How does a small protein grip a site that is part strand edge, part hydrophobic patch and ringed with charge? The strand offers backbone hydrogen bonds that demand exact geometry, the nonpolar side chains call for a matching shape, and the charged groups are already well served by water. Such a site lies on dihydrofolate reductase from Verrucomicrobiae, the target here for a 72-residue minibinder. Every structure below is predicted, and every outcome is inferred from those predictions, with nothing measured.

The target sequence: MKISMIAAMAKNRVIGTGSGIPWDLPRDAYHFRTYTAGKFMLLGRKTFEEMEGWFTTQIPIVLTGKSDYKVENGHVADSVESGRDIAKEQGAPELVVSGGASVYEAALPLADQLVLTFVEEEIPGEVQFPDYEAEADWETLSELRLEADDENPYAMTFVILERCAQ

The starting binder: SPARFSFNRDRVESISHLIALVDVLVAFHKYGDELDPDELEEFFDFADEFVRENGEDSPEAKEFRELAKRVR

Computed backbone of the complex, before any changes:
């Protein structure tokens, strides 16, 4: 089973503020939905609750310490490792770690692949994607560049990174 | 202007890598983005050969082909 992490971040690795995501990029939102379609997603309880009504074909595995927490059409896990084991037992070919920041940090040592959107601007914010370059060596598998337009105020580079064998 | 797509052939080590790439392309195609037809042709020429050589009858090859239909 492949473990991927999907995120959009500004040049300074910002993924959010205390008030949520500091940009509106419909193109990235569409990418996120399409990439995760039909796949198992590992995400934190707060992130899951903020996404009420969002899930269609995606299968959430919600990371929480609450033993009585229930997820309709999904699963509950108390660690990243137990969430991985649930997806593996279900026969999933890929588990997509979908945030928030603490879940990315906990899952990064297990990640085989990073599916990143670089928002081509420095944007202020308190919440960051983990320092993945300090954790491992990564090689670029692909890049896709989009210029800014009327609906998407920042240019975006969609990148797939693969963990180097070490 | 068209989206610009490139990939590293030397880093494609499995059909699972091709599936990840085509998932991204599906998102762009469904959104209605213009993709360079020469860049797409280059990718699919490589991918078709890779699939033939690396498990044409595998579950991964079937998944790749189903996803690729959504772009081609």
């Amino acid at each position: 089973m492949k473990i991927s992490m999907i995120a959009a971040m500004a040049k300074n690795r910002v993924i959010g503020t205390g008030s949520g995501i500091p940009w509106d990029l419909p193109r990235d939102a569409y990418h996120f939905r399409t990439y995760t379609a039909g796949k198992f997603m590992l995400l934190g309880r707060k992130t899951f609750e903020e996404m009420e009504g969002w899930f269609t074909t995606q299968i959430p595995i919600v990371l929480t310490g609450k033993s009585d927490y229930k997820v309709e059409n999904g699963h509950v896990a108390d660690s990243v490792e137990s969430g991985r084991d649930i997806a593996k037992e279900q026969g999933a070919p890929e588990l997509v770690v979908s945030g928030g920041a603490s879940v990315y940090e906990a899952a990064l040592p297990l990640a085989d692949q990073l599916v990143l959107t670089f928002v081509e601007e420095e944007i202020p914010g308190e919440v960051q994607f983990p320092d993945y370059e300090a954790e491992a060596d990564w090689e670029t598998l692909s890049e896709l560049r989009l210029e800014a337009d009327d609906e998407n105020p920042y240019a975006m580079t969609f990148v797939i990174l693969e963990r180097c064998a070490q | 202007s068209p989206a610009r797509f490139s990939f590293n052939r030397d880093r494609v080590e499995s059909i699972s890598h091709l599936i990840a790439l085509v998932d991204v392309l599906v998102a762009f195609h469904k959104y209605g983005d213009e993709l360079d037809p020469d860049e797409l042709e280059e990718f699919f020429d490589f991918a078709d050969e890779f699939v033939r050589e690396n498990g044409e009858d595998s579950p991964e090859a079937k998944e790749f082909r189903e996803l690729a239909k959504r772009v081609r």

In the starting model, the binder's first strand runs alongside a target strand, with R4, S6 and N8 making backbone hydrogen bonds to target R145, E143 and L141. The binder's first helix lays L21, V24 and F28 across the target's sheet, while A27, K30 and Y31 meet a target helix. In the flanking loops, binder R11 and D33 form salt bridges with target E139 and R27. All mutations are in the binder, and target residues are always marked as such. Each mutant is built from the incumbent, the best design so far, and compared with it.

Mutant R11E/L35K ranks far worse than the start. R11E puts a negative charge where arginine pairs with target E139, and L35K puts a positive one at a loop position that grazes target L144. Repulsion from target E139 is a plausible cause, but the mutant cannot be placed reliably on the target, and either mutation could be responsible.

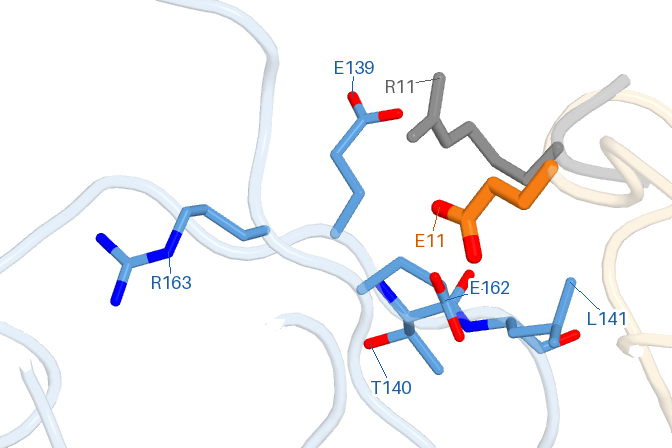
R11E laid onto the earlier pose near target E139, L141 and E162, with the old side chain gray, the new one orange and target residues blue. Only one of the repeated predictions is pictured each time, with dashes for its possible hydrogen bonds; the discussion ignores those that don't recur across predictions.

With H17K/L21I, the modelled interface improves greatly. Both positions lie in the first helix. K17 keeps the histidine's packing against target L141 and E162 but turns a hydrogen bond with that glutamate into a salt bridge. I21 touches target L141 and S142, as leucine does, although its branch sits closer to the backbone. Elsewhere, S16 loses its hydrogen bond to target K2. The gain could come from charge, shape or both, and both mutations pass into the new incumbent.

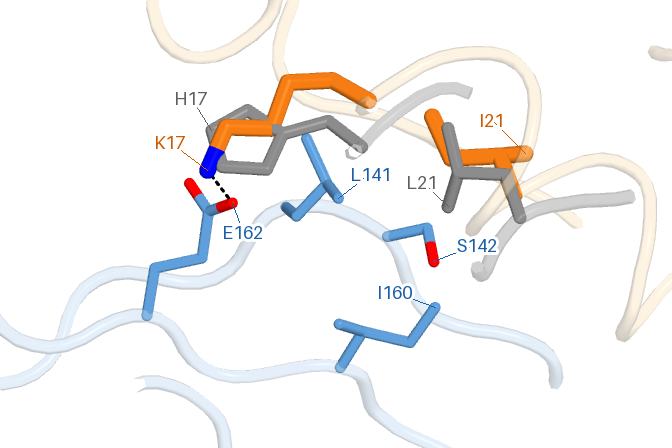
H17K/L21I beside target L141, S142, I160 and E162.

D33E leaves the ranking about level. The loop aspartate forms a salt bridge with target R27, whereas the longer glutamate rests against target L146. That bridge appears dispensable, or other contacts make up for it. The incumbent keeps D33.

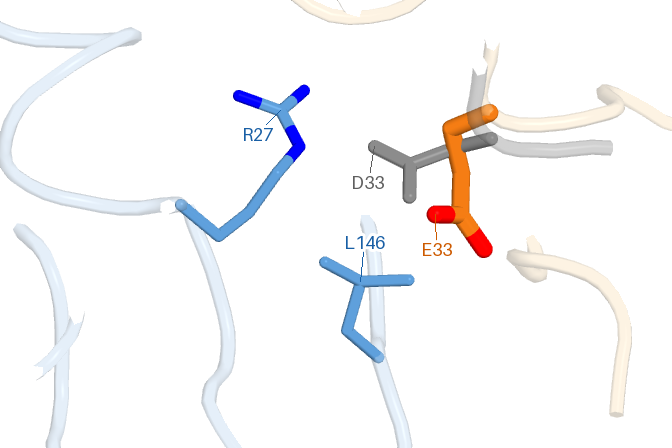
D33E with target R27 and L146.

F5M makes little difference and is not kept. From the first strand, both phenylalanine and methionine lie against target L144, which suggests that a flexible nonpolar chain can do the job of the ring.

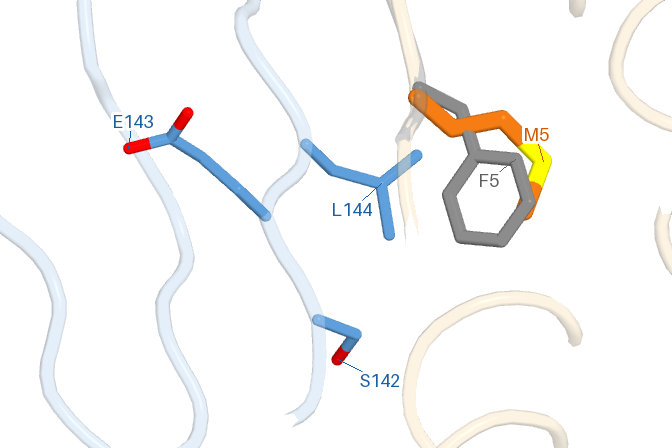
F5M beside target S142, E143 and L144.

For S6L/Y31Q, the modelled interface deteriorates. L6 retains the strand's backbone hydrogen bond to target E143. At the end of the helix, Q31 keeps the tyrosine's contacts with target R27 and Y30 and adds a hydrogen bond to that arginine. These contacts do not explain the decline, and they show that an extra hydrogen bond is no guarantee of a better design.

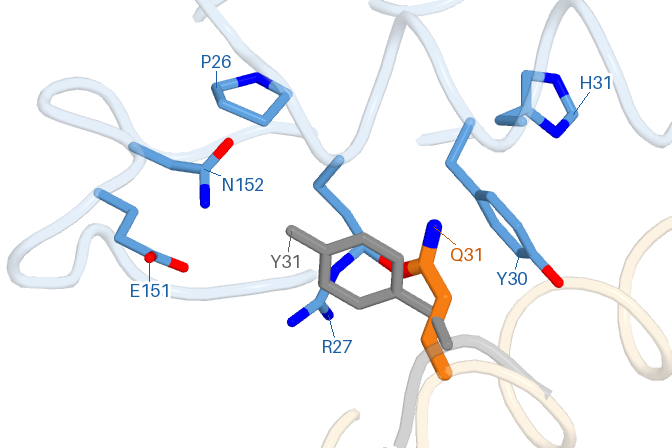
Y31Q among target P26, R27, Y30, E151 and N152.

R4K/F7A ranks worse. K4 preserves the backbone hydrogen bond to target R145, but removing the ring at strand position 7 replaces packing on target S142 with only a glancing contact. Lost packing is the likelier cause, though the two mutations are not separated.

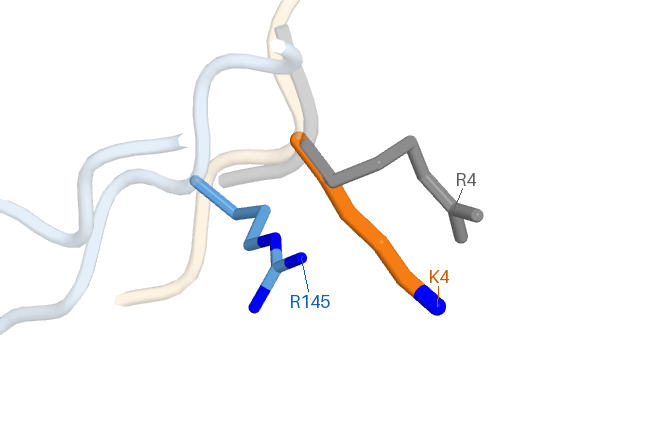
R4K next to target R145.

F5L/K17E comes out about even with the incumbent, which stays. Leucine is another nonpolar residue able to cover target L144 from position 5. More surprisingly, E17 trades the salt bridge with target E162 for a close approach of like charges, while still lying against it and target L141. Unless F5L masks a penalty, charge at position 17 matters little, which points toward L21I as the source of the earlier gain.

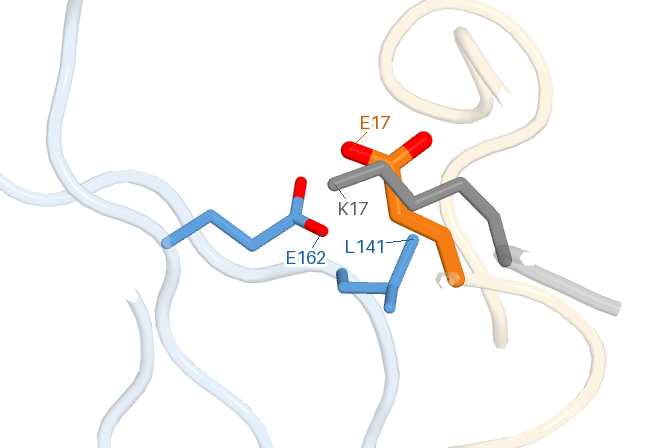
K17E with target L141 and E162.

Mutant N8W/L25Y ranks far worse. In the incumbent, N8 closes the strand pairing with a backbone hydrogen bond to target L141, and helix residue L25 just reaches target L144. Two large aromatics may crowd the interface or disturb the binder's own fold, but the prediction gives no dependable complex in which to check.

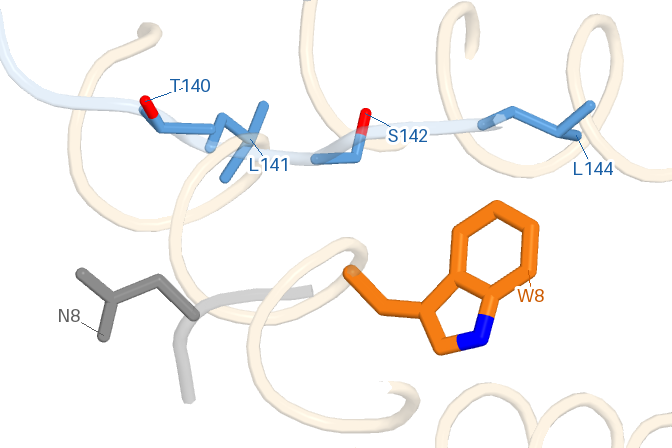
N8W laid onto the earlier pose beside target T140, L141, S142 and L144.

A3F, on its own, ranks worse. The alanine, in the loop before the first strand, touches target L144, and phenylalanine extends that contact to target L146. Covering more hydrophobic surface usually sounds attractive, so the contacts alone do not account for the loss. The ring may simply be awkward to accommodate here.

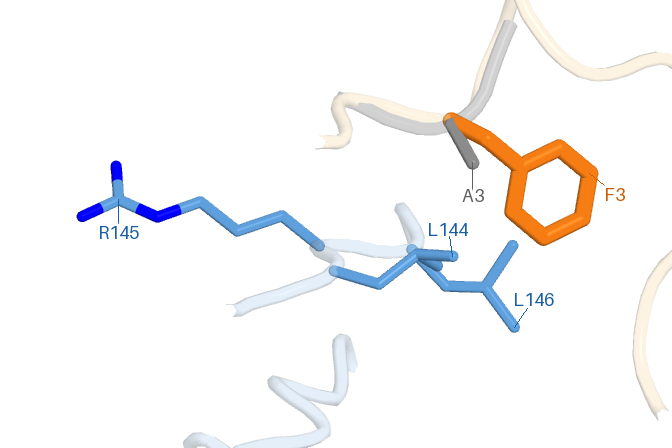
A3F against target L144, R145 and L146.

The modelled interface deteriorates sharply with F28R/D33K. F28 sits against target R27, L144 and F158, whereas R28 leaves the two hydrophobic residues and only brushes the arginine. K33 gives up the salt bridge to target R27 and lies against target D149. Since D33E loses the same bridge at no evident cost, the probable culprit is the loss of nonpolar packing at position 28, although two new positive charges near target R27 may contribute.

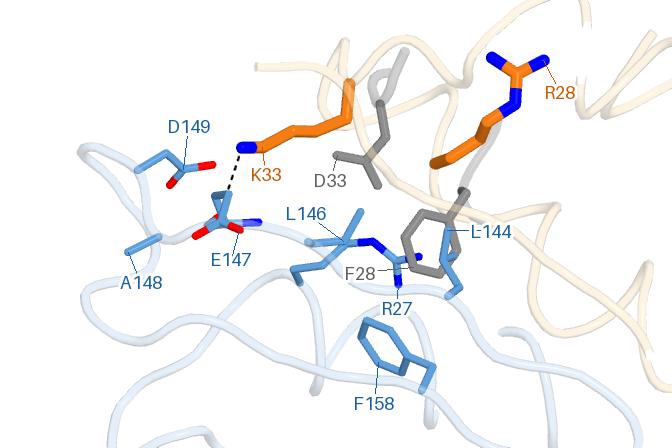
F28R/D33K with target R27, L144, L146, D149 and F158.

S6R ranks far worse. Serine pairs with target E143 through its backbone, and one might expect arginine to add a salt bridge. Instead, no well-defined binding arrangement emerges, so the cause stays unclear. Together with S6L/Y31Q, the result hints that this strand position prefers a small side chain.

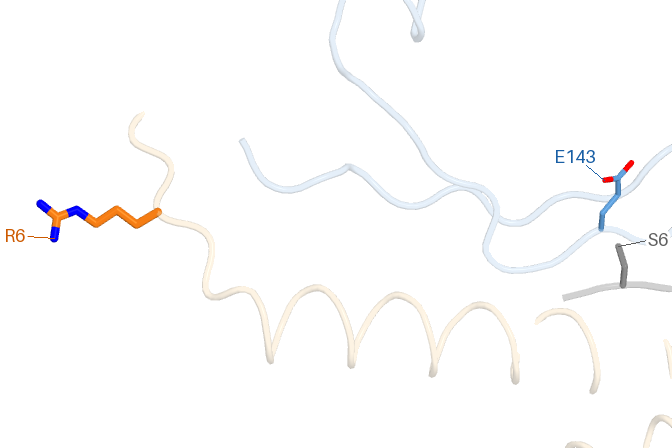
S6R laid onto the earlier pose opposite target E143.

F28I ranks far better and becomes the incumbent. Isoleucine keeps the contacts with target R27, L144 and F158 and adds target L146. Other binder residues gain packing too: A3 on target L146, D23 on target Y35 and A27 on target H31. A reasonable inference is that the compact, branched side chain lets the helix settle more snugly while still covering the hydrophobic patch that arginine abandons.

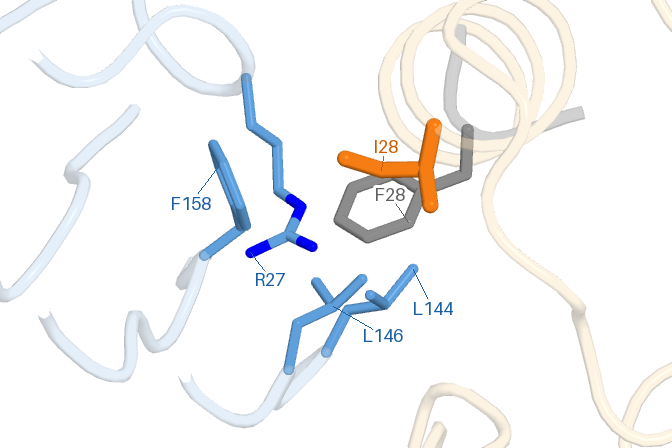
F28I among target R27, L144, L146 and F158.

A27G/Y31D ranks about the same and is not carried forward. G27 loses most of the alanine's packing on target H31 and T34. D31 holds no lasting contact, where the tyrosine in this incumbent lies on target P26, R27 and Y30 and hydrogen-bonds to target E151 and N152. Meanwhile, binder E34 takes over from D33 in pairing with target R27, and V24 and L35 gain packing. Such rearrangement may explain why so much contact can go at so little cost.

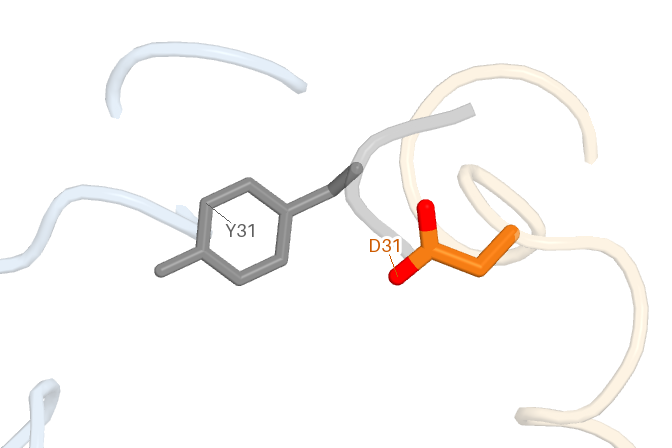
Y31D with the old binder laid onto the new pose and no target residue close enough to be drawn.

With K17H/K30E, the modelled interface improves, and this mutant takes over as incumbent. Position 17 returns to histidine, exchanging its salt bridge with target E162 for a hydrogen bond. Further along the helix, E30 keeps the lysine's packing on target Y30 and adds a hydrogen bond to it, while V24 gains contact with target F158. A carboxylate is a good partner for a tyrosine hydroxyl, which makes K30E an appealing explanation, but its effect is not isolated.

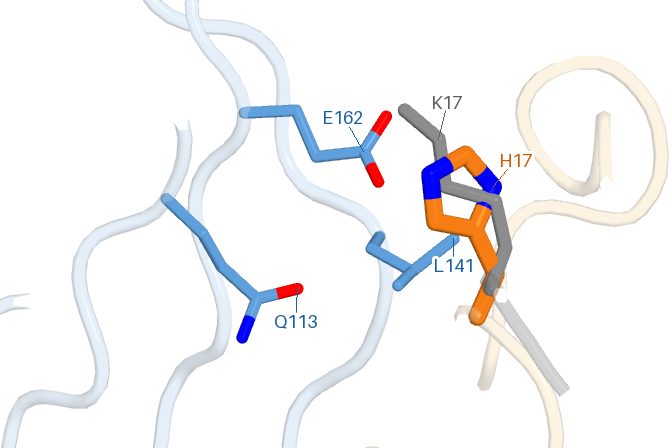
K17H near target Q113, L141 and E162.

I28F/Y31F ranks worse. F28 touches the same target residues as I28, but V24 loses its contact with target F158. F31 keeps the ring's packing and, lacking a hydroxyl, drops the hydrogen bonds to target E151 and N152. Either mutation could matter, though the results for F28I and A27G/Y31D both direct suspicion to position 28. Touching the same partners need not mean fitting them equally well.

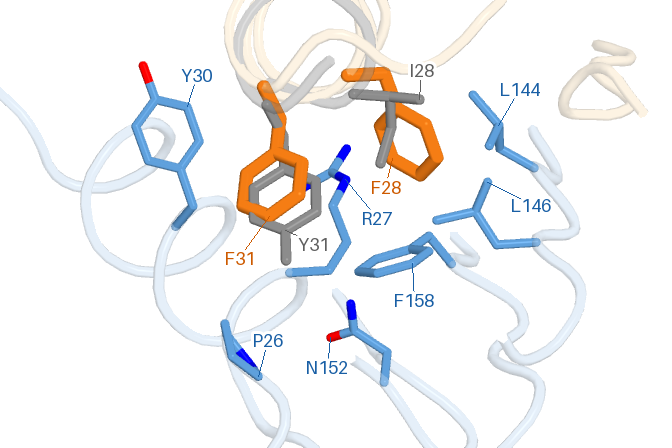
I28F/Y31F with target R27, Y30, L144, L146, N152 and F158.

F7Y leaves the modelled interface essentially unchanged, so F7 stays. Both rings rest on target S142, and the hydroxyl finds no new partner. Set beside R4K/F7A, this suggests that the bulk of the ring is what counts.

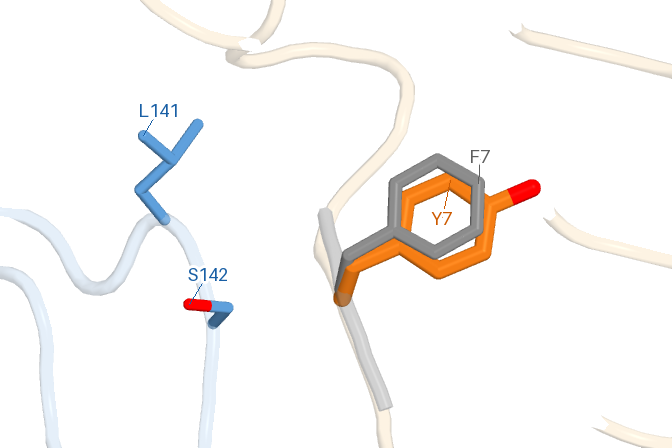
F7Y beside target L141 and S142.

Mutant A3W/R4W ranks worse. A3 touches target L144 and L146, and W3 keeps only the latter. W4 retains the backbone hydrogen bond and adds packing on target E143 and R145, yet the pair still loses ground. The outcome echoes A3F and fits a preference for a small residue at position 3, without clearing R4W.

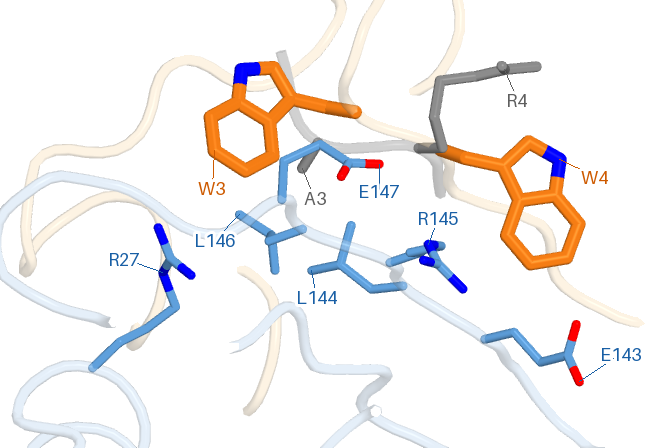
A3W/R4W along target E143, L144, R145 and L146.

D33N has no appreciable effect on rank. Asparagine keeps the packing on target R27 and L146, replaces the salt bridge with a hydrogen bond, and removes a negative charge from the vicinity of target D149. Weaker attraction and relieved repulsion may cancel, or the charge may matter little. The incumbent is retained.

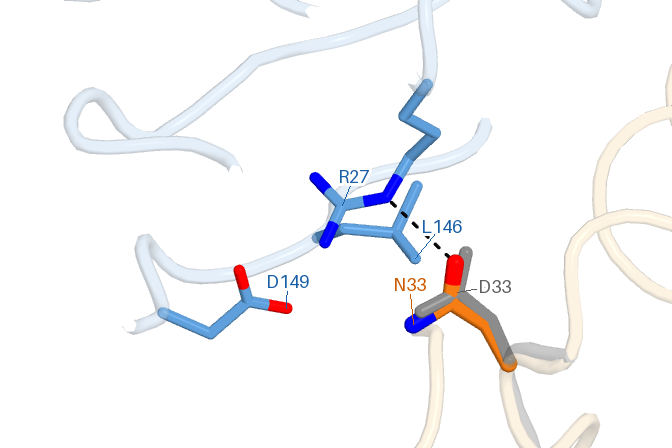
D33N with target R27, L146 and D149.

L35I roughly ties with the incumbent and is not adopted. Isoleucine makes fuller contact with target L144 than leucine does, but extra packing from this loop seems to add little.

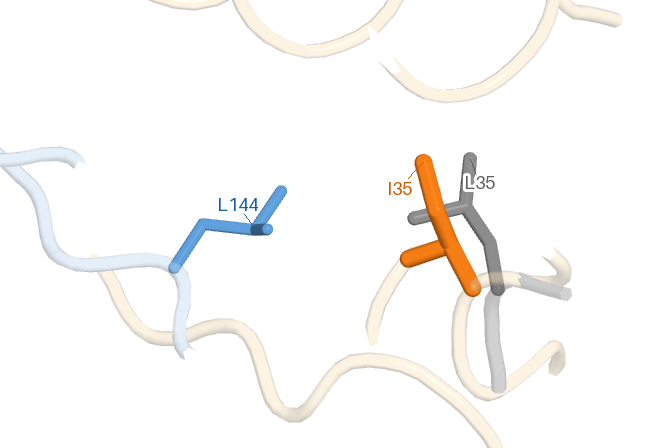
L35I next to target L144.

The best design overall is therefore the incumbent established by K17H/K30E. Because position 17 has returned to histidine, it differs from the start only by L21I/F28I/K30E. It ranks far better than the start, and its interface is predicted with confidence.

Its sequence: SPARFSFNRDRVESISHLIAIVDVLVAIHEYGDELDPDELEEFFDFADEFVRENGEDSPEAKEFRELAKRVR

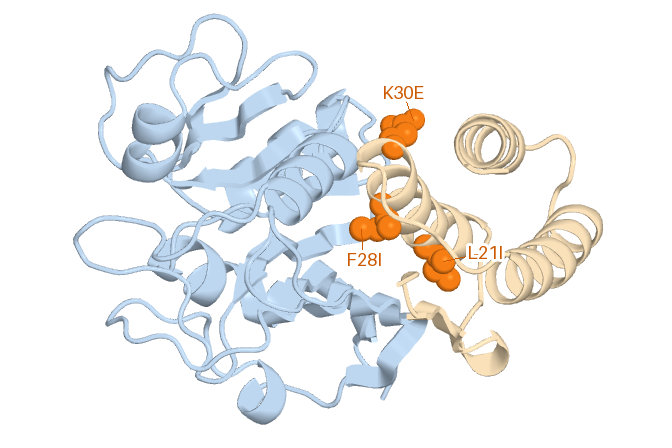
The whole final complex, with the target pale blue, the binder pale orange and the side chains that differ from the start as orange spheres.

Against this target, the predictions favor a paired strand backed by a closely fitting helix. Binder positions 4, 6 and 8 supply backbone hydrogen bonds to target R145, E143 and L141, with a nonpolar side chain at 5 and an aromatic ring at 7 between them. On the helix, compact branched residues at 21, 24 and 28 cover target L141, L144, L146, F158 and I160. Isoleucine at 28 has the clearest support, while isoleucine at 21 and glutamate at 30, facing target Y30, are each favored as part of a pair. Positions 17, 31 and 33 appear more forgiving, and their individual polar contacts seem negotiable.

The predictions also favor keeping alanine at 3 and serine at 6, where larger side chains fare worse. On the less certain evidence of double mutants, they argue against a charge at 28, large aromatics at 8 and 25, and an acid at 11, opposite target E139, combined with lysine at 35. Above all, they favor side chains whose shape suits the hydrophobic patch over those that merely add bulk or charge.